Target, tRNA 2-thiouridine synthesizing protein B from Paraferrimonas haliotis: MILHRINTAHTESNGLDVCLTYLNDNDTLVLAQNAVVCACMPSLKQRLSGLSVKIMSDDLTARGLQHKLTIDAELIDDSQFVELCASHNKVITW

Starting nanobody: QVQLQESGGGLVQAGGSLRLSCAASGNTIGNYFMGWYRQAPGKEREFVAAINRSGNTYYADSVKGRFTISRDNAKNTVYLQMNSLKPEDTAVYYCASLTNGYWGQGTQVTVSS

Modelled complex:
């Protein structure tokens, strides 16, 4: 079980694209920093649907995006991120 | 880029204490979510402790009350104080920037009965 963290928007790097290539059924995807924009892009909705996606709540609020989500994903805080780190064997940042 | 170097590992008797250090170079770590992981022989790497930007700390259940993570921003260093050590704490301990995905080389901790 791998925890995947993305910090960059889809328009800034290939990080999400590469991550989705390696993502396994039991893995979790965390969108953080600028990557929270990916959860607001209709063009990415299909690719993200059905995945275990979490969004850092503070990063979403800091960008004014809390009302623009195009996917159903759990918003998490730092404590919940630590819980994910503890429950996964490896953390990769893309 | 951040480079992380662990130190302070060694051999200690059960019930003893060790303090691990993780010195960072390249960038300051005060803005990062920093953590400690460990890996025992034949086992998967497991979470030990973390400290966020605001100084809030988090611990695995197996180490709560015995281990303390802290950070000294002036020295650009994260610490893991390990008390009441048990043989099951024997592992290679890794420092990590959980924000950036950088990992140290690891330091061996061996706890003898």

The site we will look at combined the target's helical residues D58, D78, S79, F81, V82, E83, C85 and A86 with strand residues R5, M56, V91 and T93 and loop residues N7, Q33 and N89. Numbering runs sequentially along each chain, without an antibody scheme. Every structure here was predicted, and every outcome was inferred from those predictions, with nothing measured.

## Candidate 1: position 58

Y58R, in the nanobody's CDR2, ranked worse than the starting design. It replaced an aromatic ring with a positive charge, but neither version could be placed reliably on the target, so contacts offered no explanation.

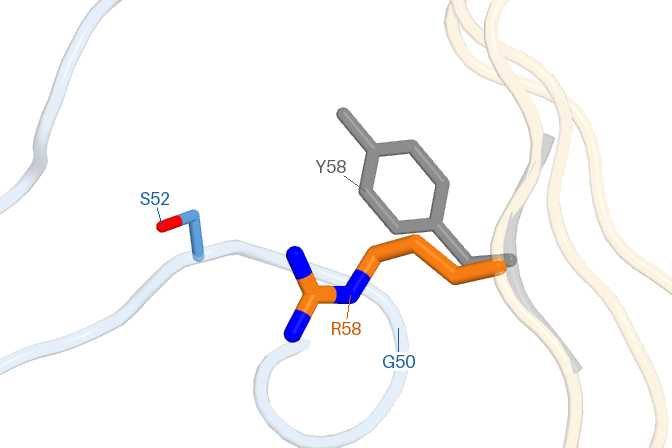
Y58R near target G50 and S52, with the old binder laid onto the new pose, the old side chain gray, the new one orange and target residues blue. These views use one predicted model apiece and draw its polar contacts as dashes; the text follows the consensus of the predictions, so the two can differ.

## Candidate 2: position 52

N52T, also in CDR2, was predicted to boost binding and became the running best. A credible pose now emerged, with threonine grazing target D78 and V82. Its compact, partly nonpolar side chain may have suited the spot beside that valine.

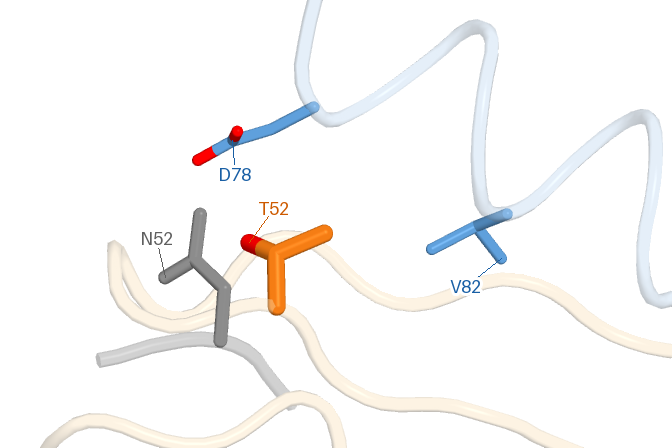
N52T with target D78 and V82.

## Candidate 3: positions 33, 98 and 101

F33Y in CDR1, with L98P and G101Y in CDR3, ranked far worse. F33 had rested on target D78, F81 and V82, L98 on C85 and V91, and G101 had brushed T93. Now the pose became uncertain. Proline could have distorted the loop, or either tyrosine crowded the interface, but we cannot separate those effects.

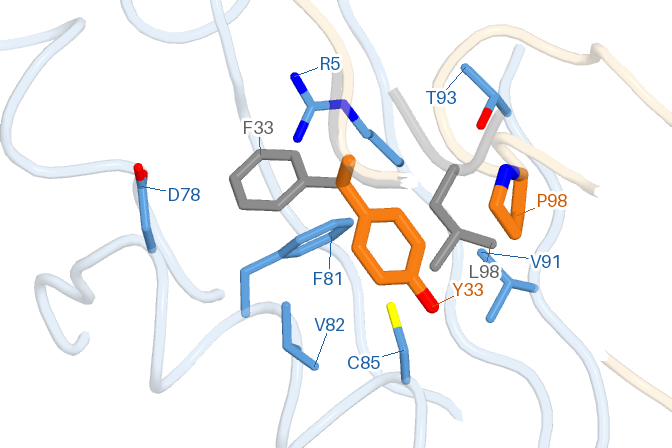
F33Y and L98P, laid onto the earlier pose, with target R5, D78, F81, V82, C85, V91 and T93.

## Candidate 4: positions 33, 52 and 53

F33W, T52R and R53Y made a far poorer predicted binder, with no dependable pose. All three original residues had touched target D78, R53 through a salt bridge. Removing that arginine while enlarging two neighbors plausibly disrupted the fit.

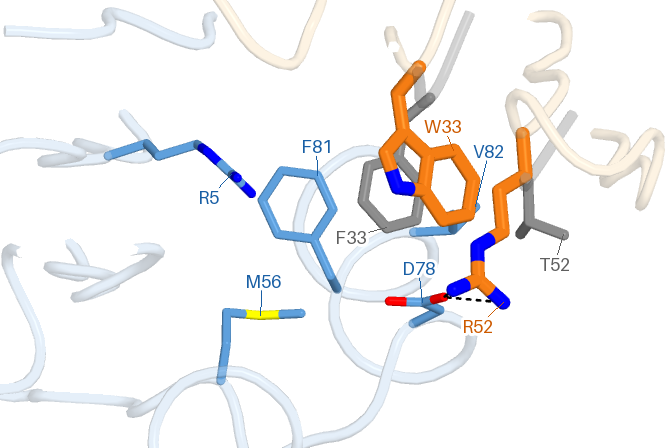
F33W and T52R with target R5, M56, D78, F81 and V82.

## Candidate 5: position 98

L98H alone was predicted to diminish binding sharply. Leucine had lain against target C85 and V91; with histidine, the nanobody had no settled placement. A flat, polar ring was probably a poor match for that nonpolar patch.

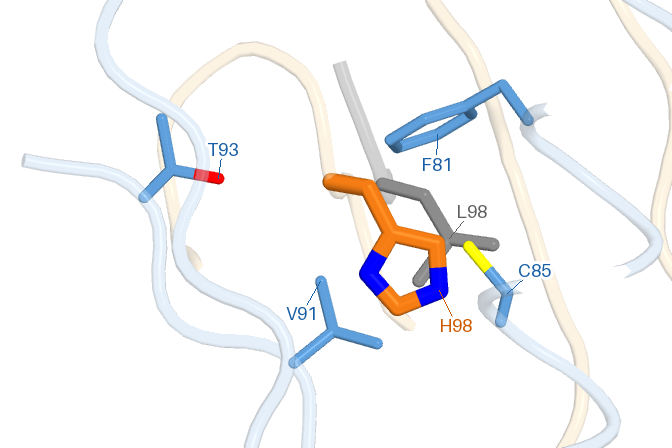
L98H with target F81, C85, V91 and T93.

## Candidate 6: position 58

Y58L ranked better and became the running best. Tyrosine had contacted target S79 and V82, whereas leucine sat against V82 and E83, and the nanobody's T52 settled more firmly on D78. A smaller, nonpolar side chain may have let CDR2 seat closer to the helix.

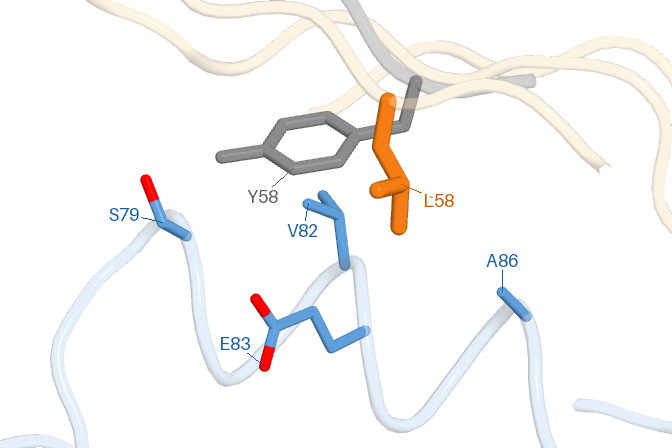
Y58L with target S79, V82, E83 and A86.

## Candidate 7: positions 33, 99 and 100

F33I, T99S and N100D gave a far better predicted binder, and all three were carried forward. Isoleucine kept phenylalanine's contacts with target D78 and F81 but gave up V82. S99 preserved the backbone hydrogen bonds to target R5 and N7, while D100 lightly touched N7 and Q33 as well as T93.

Elsewhere, the nanobody's framework F47 gained packing on C85, and R53 a backbone hydrogen bond to D78. The whole face may have fitted more snugly, though no single substitution could take the credit.

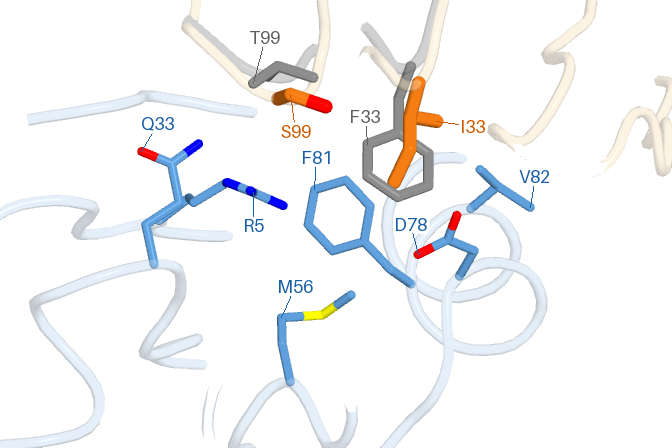
F33I and T99S with target R5, Q33, M56, D78, F81 and V82.

## Candidate 8: positions 28 and 56

T28P with N56S ranked about the same, leaving the running best in place. Position 28, in CDR1, made no lasting target contact with either residue, and position 56, in CDR2, only skimmed target S79 before and after.

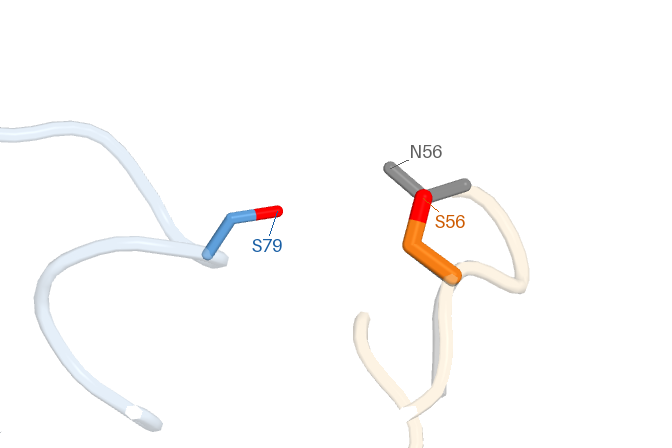
N56S with target S79.

## Candidate 9: positions 52, 53 and 58

T52F, R53H and L58Y ranked far worse. F52 added target S79 to its contacts, and Y58 retained leucine's V82 and E83. But H53 lost arginine's salt bridges to target D58 and D78, along with the backbone hydrogen bond. That loss and the added bulk may have outweighed new packing by the nanobody's I33 and F47 on V82.

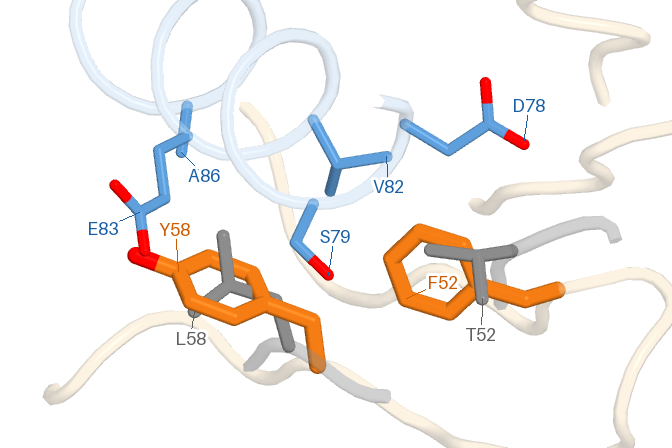
T52F and L58Y with target D78, S79, V82, E83 and A86.

## Candidate 10: positions 52, 58 and 101

Together, T52H, L58N and G101W were predicted to diminish binding. H52 traded target V82 for S79, and N58 hydrogen-bonded to S79 but left E83. Where glycine had brushed T93, W101 packed against C85 and V91 and hydrogen-bonded to V91's backbone.

Meanwhile, the nanobody's F47 moved from C85 to V82, and R53 swapped target D58 for D59. The new interactions apparently did not repay this rearrangement.

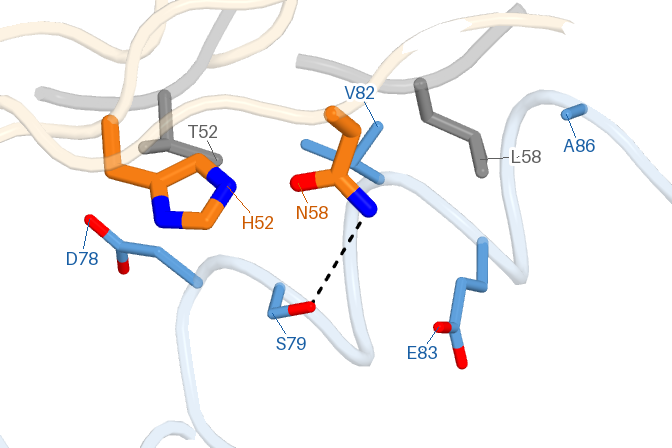
T52H and L58N with target D78, S79, V82, E83 and A86.

## Candidate 11: position 56

N56S by itself left the ranking essentially unchanged and was not kept. Serine, like asparagine, only just reached target S79, suggesting that either small polar residue served at this edge.

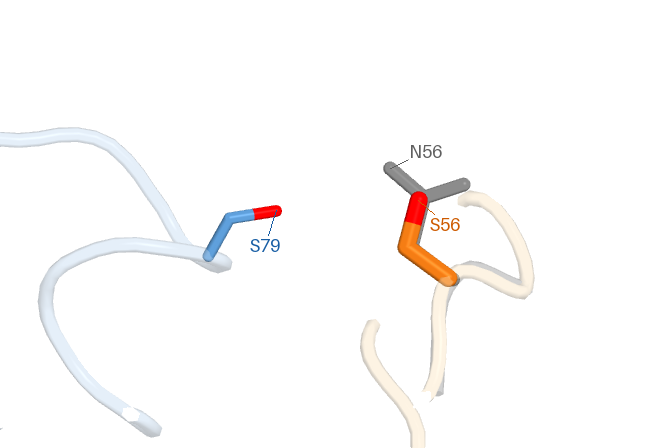
N56S with target S79.

## Candidate 12: positions 30 and 32

G30S and Y32M, both in CDR1, made a better predicted binder and became the running best. Neither position consistently touched the target before or after, so contacts did not explain the gain. An effect on loop shape was possible.

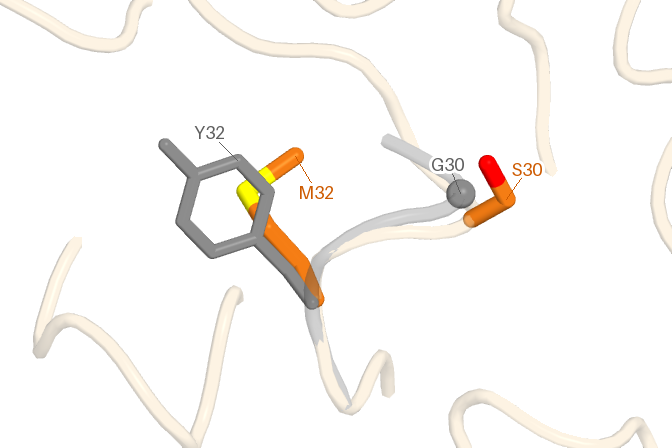
G30S and Y32M, with no target residue close enough to draw.

## Candidate 13: positions 56, 98 and 99

N56H, L98E and S99M ranked worse, and the pose shifted. H56 lost its light touch on target S79. E98 left C85 for a salt bridge with target R5, while M99 packed on F81 and C85 in place of serine's backbone hydrogen bonds to R5 and N7. The nanobody's F47 also left C85, and T52 left V82. The new charge pair seemed insufficient compensation.

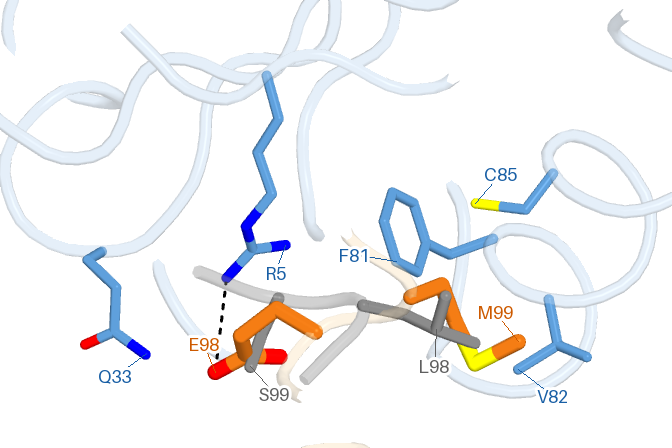
S99M and L98E, with the old binder laid onto the new pose, near target R5, Q33, F81, V82 and C85.

## Candidate 14: positions 53 and 98

R53N with L98F was predicted to diminish binding greatly. N53 scarcely reached target D78, losing both the salt bridge and the backbone hydrogen bond. F98 stayed on C85 and added a backbone hydrogen bond to T93, but the nanobody's T52 lost V82. Losing the charge pair was a plausible cause, although the larger ring could also have contributed.

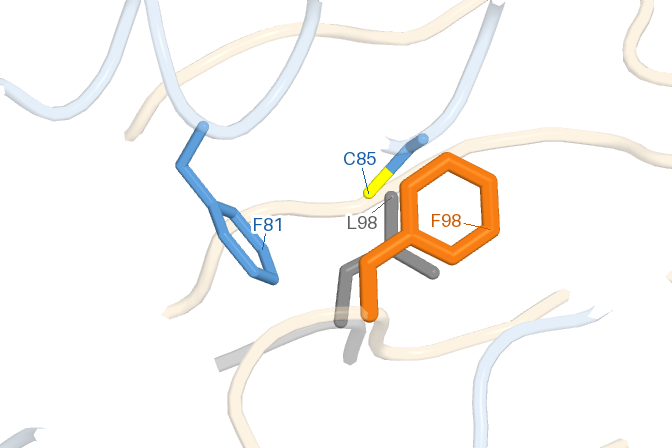
L98F with target F81 and C85.

## Candidate 15: position 98

L98E alone gave a far poorer predicted binder. Glutamate still lay against target C85, but the nanobody's F47 lost its hold there. Placing a charge against a nonpolar surface, with no salt bridge to offset it, was probably costly.

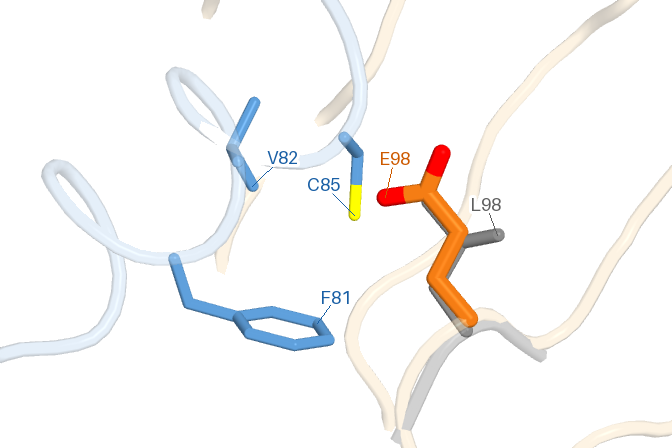
L98E with target F81, V82 and C85.

## Candidate 16: position 52

T52Y ranked far worse. Threonine had packed on target D78 and V82; tyrosine packed on S79 and V82. The nanobody's R53 lost its backbone hydrogen bond to D78, and F47 slid from C85 to V82, suggesting that the ring displaced its neighbors.

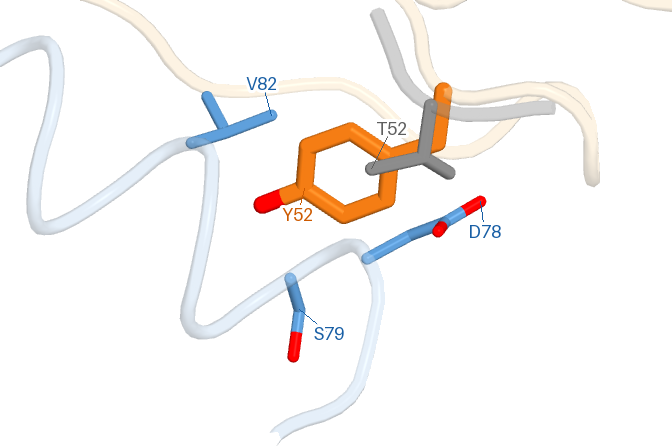
T52Y with target D78, S79 and V82.

## The design and its target

The overall best was candidate 12, which carried G30S, Y32M, F33I, N52T, Y58L, T99S and N100D. It ranked far better than the start and had a confidently predicted interface.

Final sequence: QVQLQESGGGLVQAGGSLRLSCAASGNTISNMIMGWYRQAPGKEREFVAAITRSGNTLYADSVKGRFTISRDNAKNTVYLQMNSLKPEDTAVYYCASLSDGYWGQGTQVTVSS

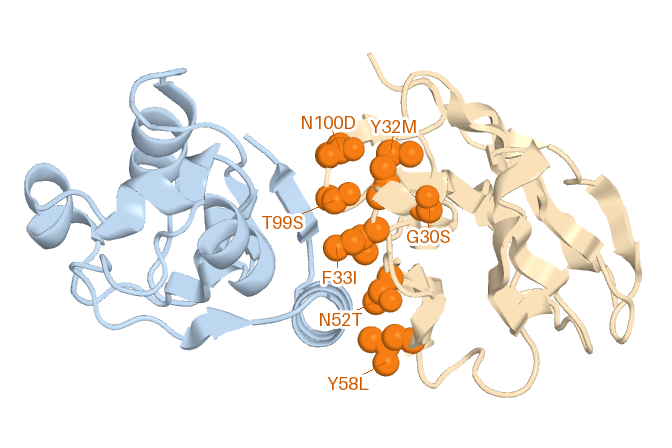
The final complex, with the target pale blue, the binder pale orange and side chains that differ from the start as orange spheres.

So what did this target want? The predictions favored compact, largely nonpolar side chains along its helix: binder I33 on D78 and F81, A50 on V82, T52 on D78 and V82, and L58 on V82 and E83. Binder F47 covered C85 and A86, with L98 also on C85.

Around that packing, they favored binder R53 pairing with target D78, S99 offering backbone hydrogen bonds to R5 and N7, and D100 hydrogen-bonding to Q33. Every candidate replacing R53 ranked far worse, though each carried other substitutions too.

The clearest things to avoid, by these predictions, were tyrosine at binder position 52 and histidine or glutamate at 98. Other bulky residues at 52 also appeared only in poorer candidates, and extra contacts did not reliably help when they came with a disturbed fit along the helix.